Designing a minibinder against a Burkholderiaceae peptidase

The surface covered by the binder ran from a helical stretch of the peptidase across several strands and their neighboring loops. It offered exposed nonpolar side chains, backbone groups available for hydrogen bonding, and several lysines and arginines.

The target sequence, possibly a single domain of the peptidase: MSVRQLCAAVALILAAGLSNAQGGTSEARLSPAGFAGRWVVTDVVAYSTISAGIPEAKRILGQVLTISPKGIEFSNQNCTPHDGFLVSEVDSAAKLKELYDVYPPDVGLPARTTLLDSANCTAVFRMADNRIAFGWNGVMVRAMREK

The starting minibinder, 65 residues long: MEMTFKELEKKLKKVADDRGEKFKKVKQKFPDGSVYPSFEVTDKEGTVYKLNVEVFPGDDDYKLN

Predicted starting complex, target first:
Amino acid sequence: MSVRQLCAAVALILAAGLSNAQGGTSEARLSPAGFAGRWVVTDVVAYSTISAGIPEAKRILGQVLTISPKGIEFSNQNCTPHDGFLVSEVDSAAKLKELYDVYPPDVGLPARTTLLDSANCTAVFRMADNRIAFGWNGVMVRAMREK
Amino acid sequence: MEMTFKELEKKLKKVADDRGEKFKKVKQKFPDGSVYPSFEVTDKEGTVYKLNVEVFPGDDDYKLN
């Protein structure tokens, strides 16, 4: 708040192109951003190499994925991200192949998309303002915002 | 508990209606002559999202009556 802090902030701002990747901001930067809310599973679009198959798909259809700063709640399970969330832009084809061995046309993702990521919780792909995709027990699903 | 085709139709229609999006049931014809219902959701931008119905074609819970 003092002049001394302003001088330090100016120097840190010049290094900000380097240091934003170091997670200098705390709780607010680790939030789920525009992913927060309730998302109802609408359909199944792919199965990864190892999946729980059609019985699991039928079980999770119509269920609600809840995303909040505290974590992700789905299918009677709660996941608290150990280091919070990271929101980033990714190449959809590369990321889908890496995580699930599936293709973007099968899921309906744009070529580049926003990913909600964390060290220990399921990754969530943005399709549109009110549509997401995610995997659960090897079942790739799409969801729409409930509210 | 497993969602049936009929229950999913009802739930998704309500969600779409509450958001001002269009929910549409269409007919899908297969080469063997069978006909199954299918779903489409159209958002405010006009983008049509087709639902994958392969999970349900074997279900007796939803048939064309």
């Amino acid at each position: 708040m003092s002049v001394r802090q302003l001088c330090a902030a100016v120097a840190l701002i010049l290094a900000a192109g380097l240091s934003n990747a170091q997670g200098g901001t705390s709780e607010a930067r680790l939030s789920p951003a525009g992913f927060a809310g309730r998302w109802v599973v609408t359909d199944v679009v792919a199965y990864s190499t190892i999946s729980a198959g059609i019985p699991e798909a039928k079980r999770i259809l119509g269920q609600v994925l809840t995303i909040s700063p505290k974590g992700i709640e789905f299918s009677n399970q709660n996941c608290t991200p150990h280091d919070g969330f990271l929101v980033s832009e990714v190449d959809s084809a590369a990321k889908l192949k890496e995580l699930y061995d599936v293709y973007p046309p099968d899921v309906g993702l744009p070529a580049r998309t926003t990913l909600l990521d964390s060290a220990n919780c399921t990754a969530v792909f943005r399709m549109a303002d009110n549509r997401i995709a995610f995997g659960w027990n090897g079942v790739m699903v799409r969801a729409m915002r409930e509210k | 508990m497993e969602m049936t085709f009929k229950e999913l139709e009802k739930k998704l229609k309500k969600v779409a209606d509450d958001r001002g999006e269009k929910f549409k049931k269409v007919k899908q014809k297969f080469p063997d002559g069978s006909v199954y219902p299918s779903f489409e959701v159209t958002d405010k931008e006009g983008t049509v999202y087709k639902l994958n119905v392969e999970v349900f074609p074997g279900d007796d819970d939803y048939k064309l009556n």

All structures and outcomes here were computed, with the effect of each edit inferred from a modelled interface rather than measured.

At the start, the binder's first helix lay across target Val40, Thr42, Leu61 and Met144. Its third strand and the following loop met target Arg131, Arg142 and Asp43, and both ends of its chain approached target Lys58. Each candidate was made from, and compared with, the best design so far, called the baseline.

1. Val15 to Met in the binder's first helix, together with Val55 to Ile in a loop, gave a predicted loss. Met15 still lay against target Val40 and Met144 but no longer reached Glu146, while Ile55 settled on target Val44, where the valine had only grazed other residues. Binder Lys11 also lost its hydrogen bond to the backbone of target Gly62. The larger side chains may have shifted the binder, but neither could be blamed alone.

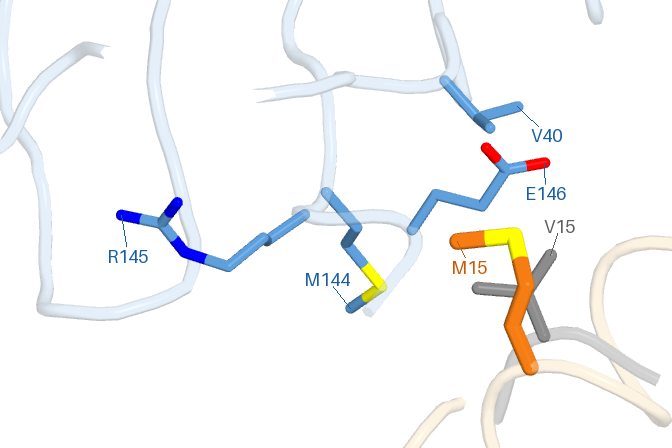
Val15 to Met beside target Val40, Met144 and Glu146, with the old side chain in gray, the new one in orange and target residues in blue. Throughout, dashed lines are the polar contacts of just the one model drawn; only those that persist from model to model count as bonds in the text.

2. Glu40 to Gln in the binder's second strand and Glu54 to Lys in a loop were together predicted to be helpful. Neither position touched the target consistently, before or after. Elsewhere, binder Glu21 gained a salt bridge with target Arg131 and the backbone of binder Met1 bonded to target Gln63, although binder Asp59 lost its salt bridge with target Lys58. The benefit was presumably indirect, and both edits entered the baseline.

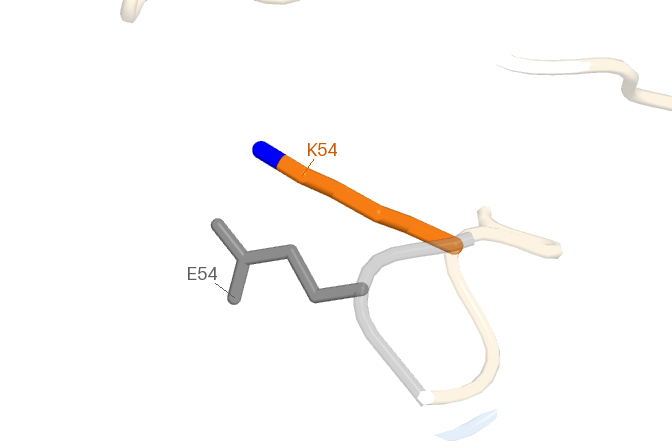
Glu54 to Lys, with no target residue near enough to be drawn.

3. Leu8 to His in the first helix, combined with Val55 to Arg, was predicted to bind much more weakly. Leu8 had rested on target Leu61. Histidine kept that contact, added target Thr42 and hydrogen-bonded to the backbone of target Val41, while Arg55 only brushed Leu61. The salt bridge from binder Glu21 to target Arg131 disappeared. A polar ring may have suited the nonpolar site poorly, though the arginine could also have been responsible.

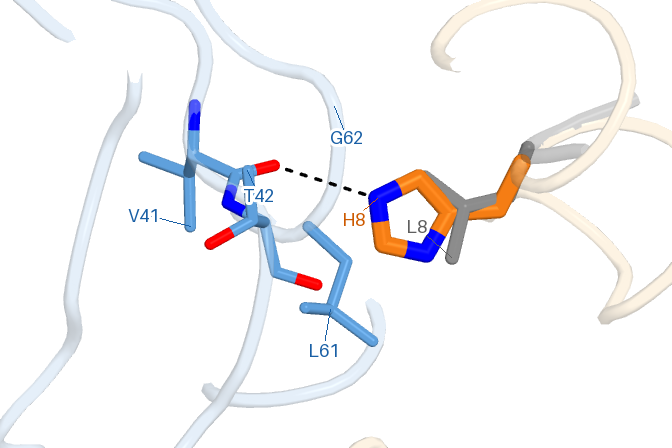
Leu8 to His among target Val41, Thr42 and Leu61.

4. Glu21 to Lys, in the loop after the first helix, brought a large predicted loss. The glutamate had formed a salt bridge with target Arg131, and with lysine the binder could not be placed reliably at all. Reversing the charge probably turned attraction into repulsion.

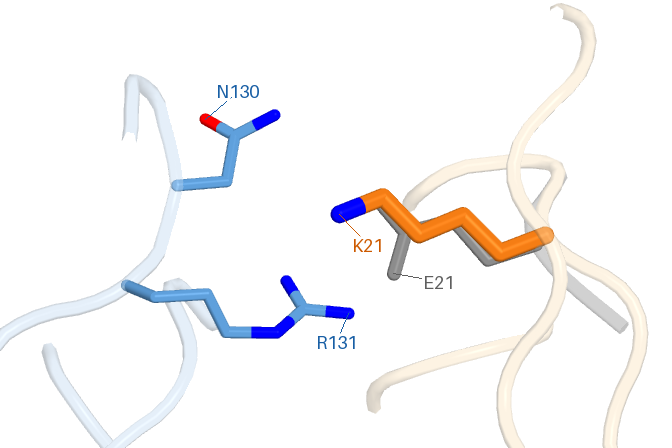
Glu21 to Lys near target Asn130 and Arg131, with the variant laid onto the earlier design's pose.

5. With Arg19 to Asn in the first helix, the candidate was predicted to bind more tightly. The arginine had hydrogen-bonded to target Asn130 but also lay against target Arg145, bringing two positive charges together. Asparagine instead bonded to the backbone of Arg145 and touched target Lys147, and binder Glu2 gained a salt bridge with target Lys58. The neutral amide likely relieved repulsion while supplying a useful hydrogen bond. This became the baseline.

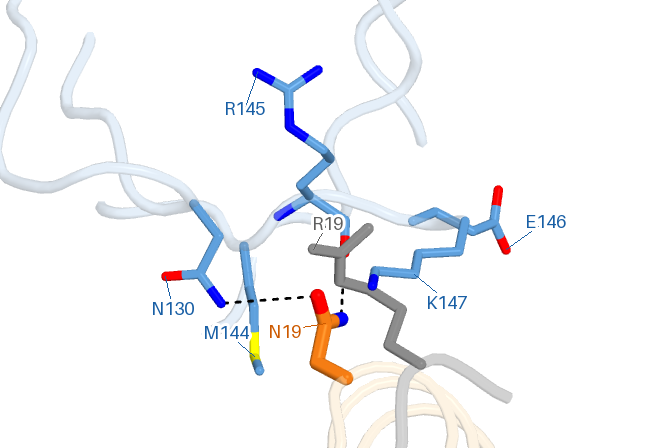
Arg19 to Asn beside target Asn130, Arg145 and Lys147.

6. Asp60 to Glu, in a binder loop, was predicted to be harmless but no help. Neither acid made a lasting contact with the target, so the same charge on a longer side chain had little to act on. Some contacts shifted around binder residues 49 to 51, and the baseline was retained.

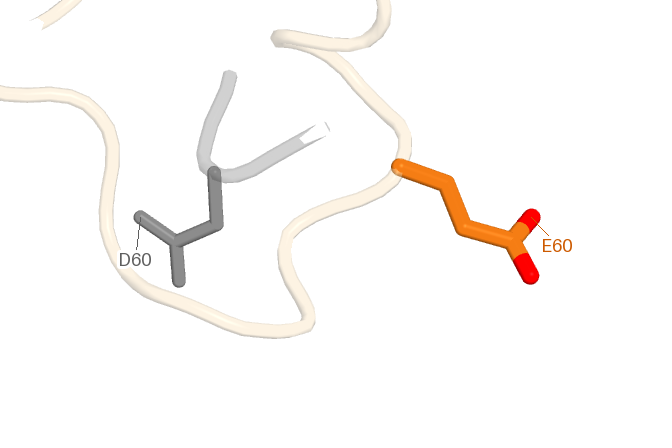
Asp60 to Glu, with the old binder laid onto the new pose and no target residue close enough to show.

7. Glu2 to Met near the amino terminus and Asp43 to Ser in the binder's second strand left predicted binding about unchanged. Met2 lay against target Lys58 and Arg59 but gave up the glutamate's salt bridge with Lys58. Binder position 43 only skimmed target Arg131 in either form. Binder Asp61 and Tyr62 now engaged Lys58, perhaps compensating. Neither edit was kept.

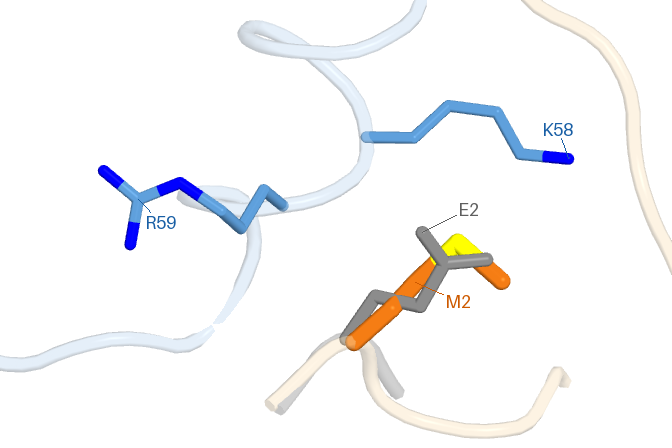
Glu2 to Met next to target Lys58 and Arg59.

8. Leu12 to Asp in the first helix and Phe56 to Ser in a loop were predicted to be very harmful as a pair. Asp12 still met target Thr42, but put a charge where a nonpolar side chain had been, with no salt bridge to offset it. Ser56 lacked the phenylalanine's contacts with target Lys58 and Leu61. Stripping water from the aspartate was one plausible cost, but the two effects could not be separated.

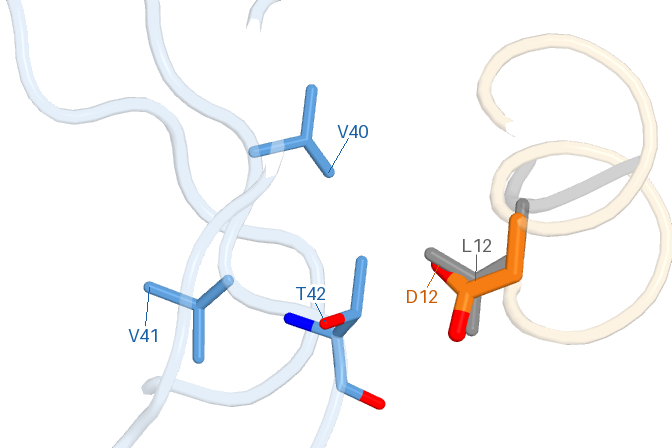
Leu12 to Asp facing target Val40, Val41 and Thr42.

9. A large predicted loss followed Leu8 to Trp. The indole reached target Thr42 as well as Leu61, yet binder Glu2 lost its salt bridge with target Lys58, and binder Asn52 lost its backbone pairing with target Val44. The ring was probably too bulky to fit without disturbing other parts of the interface.

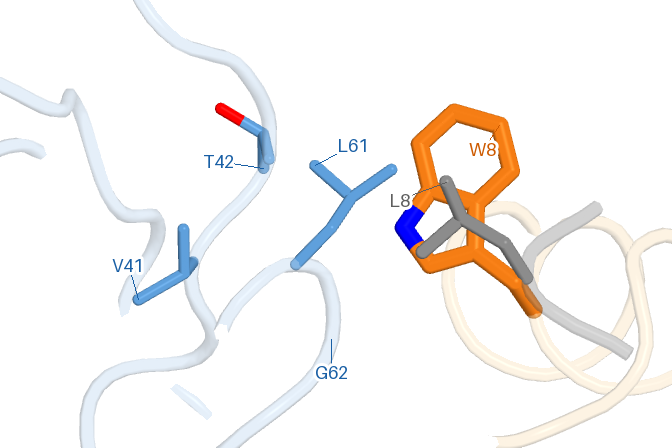
Leu8 to Trp against target Thr42 and Leu61.

10. Asn19 to Asp was predicted to weaken binding. Aspartate still touched target Lys147, but the hydrogen bond to the backbone of target Arg145 was gone. An amide can donate a hydrogen bond and a carboxylate cannot, which may have mattered more than placing a negative charge near basic residues.

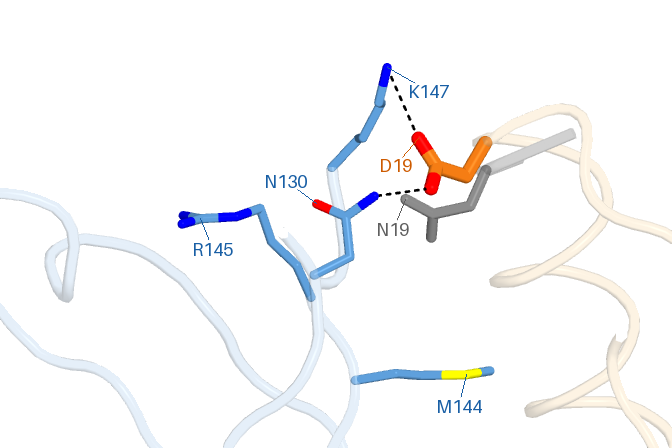
Asn19 to Asp near target Arg145 and Lys147.

11. The candidate carrying Glu21 to Phe was predicted to bind far more weakly. The ring lay on target Asn130 and Met144, and the salt bridge with target Arg131 was lost. Added nonpolar contact apparently could not replace that charge pair.

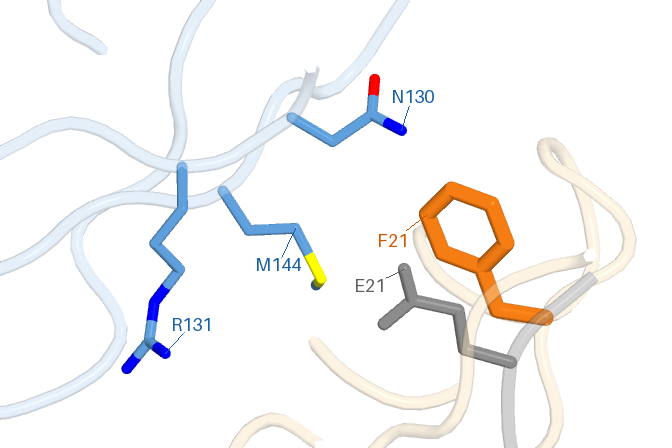
Glu21 to Phe among target Asn130, Arg131 and Met144.

12. Tyr49 to Trp, in the binder's third strand, produced a predicted loss. Tyrosine had rested on target Arg131, and tryptophan spread onto target Met127 and Arg142 too. Further along the binder, however, Asn52 lost its backbone pairing with target Val44, and Val55 left target Ile54 and Lys58. The larger ring may have displaced this loop.

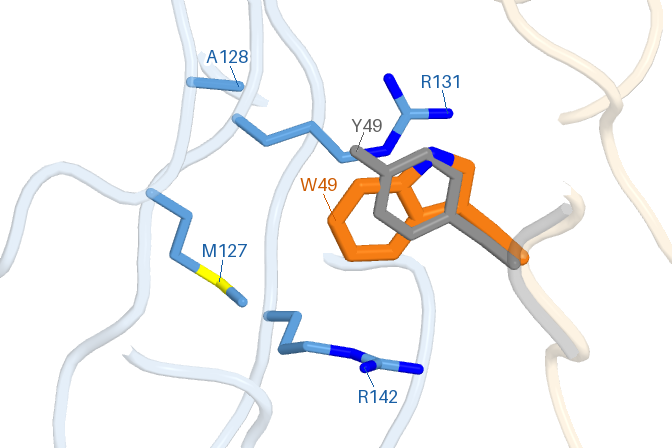
Tyr49 to Trp beside target Met127, Arg131 and Arg142.

13. Glu21 to Tyr was predicted to be strongly harmful. Tyrosine hydrogen-bonded to target Asn130 and touched Met144, but could not form the salt bridge with target Arg131. Binder Asn19 also lost its bond to the backbone of target Arg145. Taken with lysine and phenylalanine, this suggested that position 21 needed negative charge, and that polarity alone was insufficient.

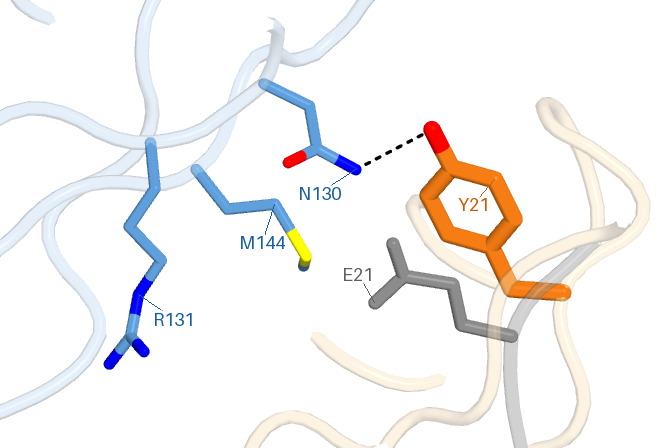
Glu21 to Tyr near target Asn130, Arg131 and Met144.

14. For Tyr49 to Glu, the outcome was a predicted loss. The glutamate formed salt bridges with target Arg131 and Arg142, so the new contacts did not explain the result. Exposed salt bridges often yield little in water, and a ring of tyrosine's size lying against Arg131 may have been worth more.

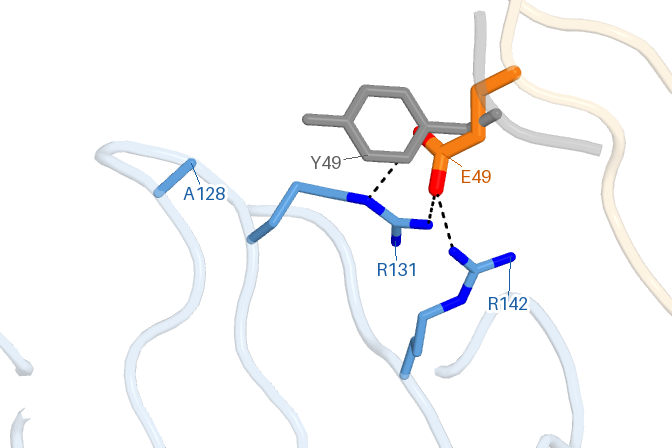
Tyr49 to Glu by target Arg131 and Arg142.

15. Leu8 to Gly led to a steep predicted loss. Glycine removed the side chain that had covered target Leu61, and no dependable binding arrangement emerged. It also tends to destabilize helices, so both packing and the binder's fold may have suffered.

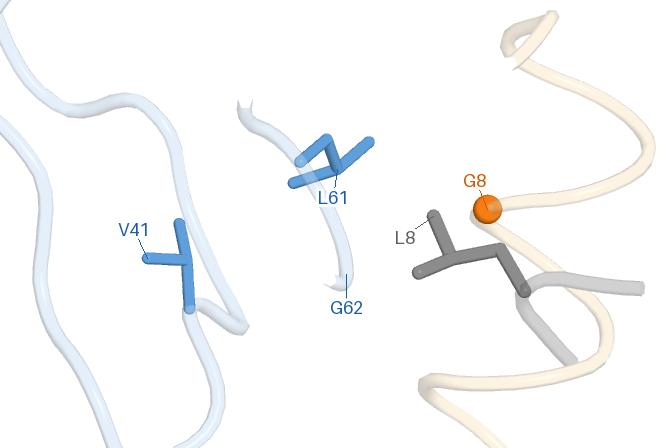
Leu8 to Gly opposite target Val41, Leu61 and Gly62.

16. Phe56 to Leu gave a large predicted gain. Phenylalanine had lain on target Lys58 and Leu61, whereas leucine made no persistent target contact. Binder Tyr62 now rested on Lys58 and hydrogen-bonded to it through its own backbone, and binder Asp18 reached target Lys147, though binder Asn52 lost its backbone pairing with target Val44. The smaller side chain may have let the binder's tail settle more favorably. The edit joined the baseline.

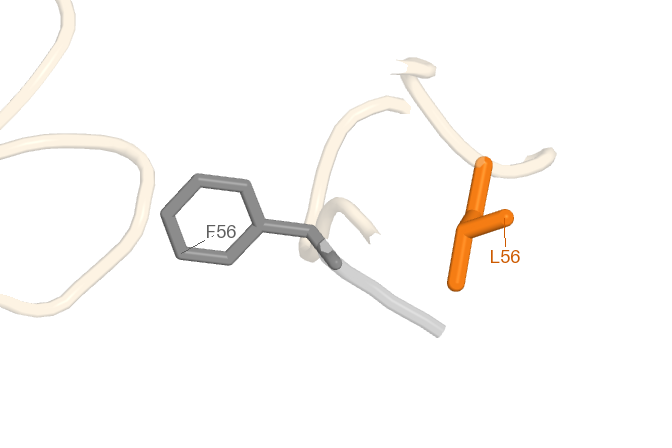
Phe56 to Leu, with the old binder laid onto the new pose and no target residue within drawing range.

17. Lys50 to Arg in the third strand, with Tyr62 to Phe in the tail, was predicted to bind much more weakly. Arg50 kept the backbone hydrogen bond to target Arg142, and Phe62 kept the bond to target Lys58 and the contacts with Lys58 and Leu61. These unchanged contacts offered no explanation and implicated neither edit in particular.

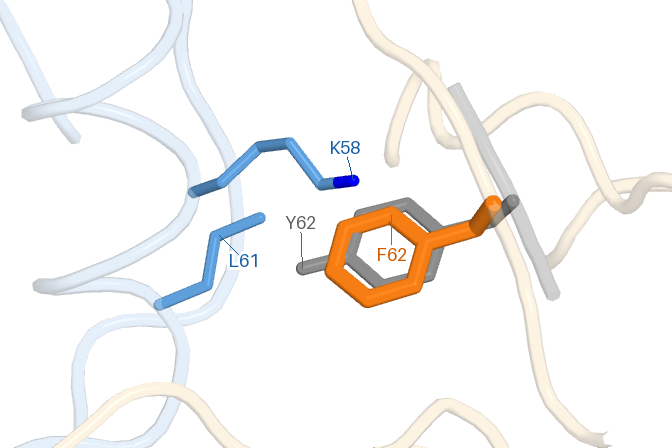
Tyr62 to Phe against target Lys58 and Leu61.

18. Asn19 to Arg, restoring the original residue, caused a large predicted loss. Arginine kept the hydrogen bond that asparagine made to target Asn130 in this baseline, but lost the bond to the backbone of target Arg145 and the contacts with target Met144 and Lys147. Its charge again sat close to Arg145, supporting the inference of repulsion from candidate 5.

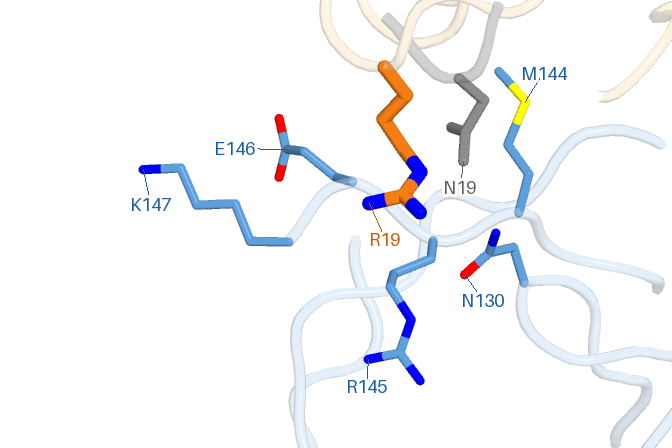
Asn19 to Arg among target Asn130, Met144, Arg145 and Lys147.

The best design overall was candidate 16, carrying Arg19 to Asn, Glu40 to Gln, Glu54 to Lys and Phe56 to Leu. Its interface was modelled with confidence, and it was predicted to bind far more tightly than the starting design.

Its sequence: MEMTFKELEKKLKKVADDNGEKFKKVKQKFPDGSVYPSFQVTDKEGTVYKLNVKVLPGDDDYKLN

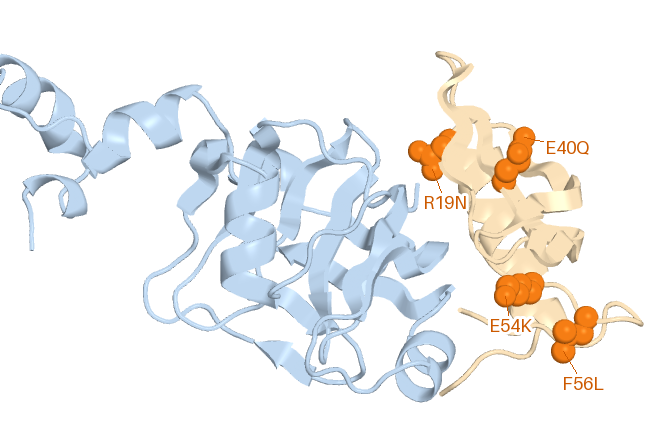
The final complex, with the target in pale blue, the binder in pale orange and side chains that differ from the start as orange spheres.

For this target, the predictions favored a helix with moderately sized nonpolar side chains: binder Leu8 on target Leu61, Leu12 on Thr42, and Val15 on Val40 and Met144. The evidence was firmest at position 8, since positions 12 and 15 were only changed in paired edits. Along the target's basic edge, they favored a neutral amide at binder position 19 for the backbone of Arg145, and glutamate at 21 and tyrosine at 49 for Arg131. At the other end, they favored leucine over phenylalanine at binder position 56, with binder Tyr62 and Leu64 covering target Lys58 and Leu61. Binder positions 2, 43 and 60 tolerated the edits tried.

The predictions argued against tryptophan or glycine at binder position 8, either charge at 19, a basic or aromatic residue at 21, and tryptophan or glutamate at 49. Extra contacts alone were a poor guide, as several side chains that touched more of the target were predicted to weaken binding.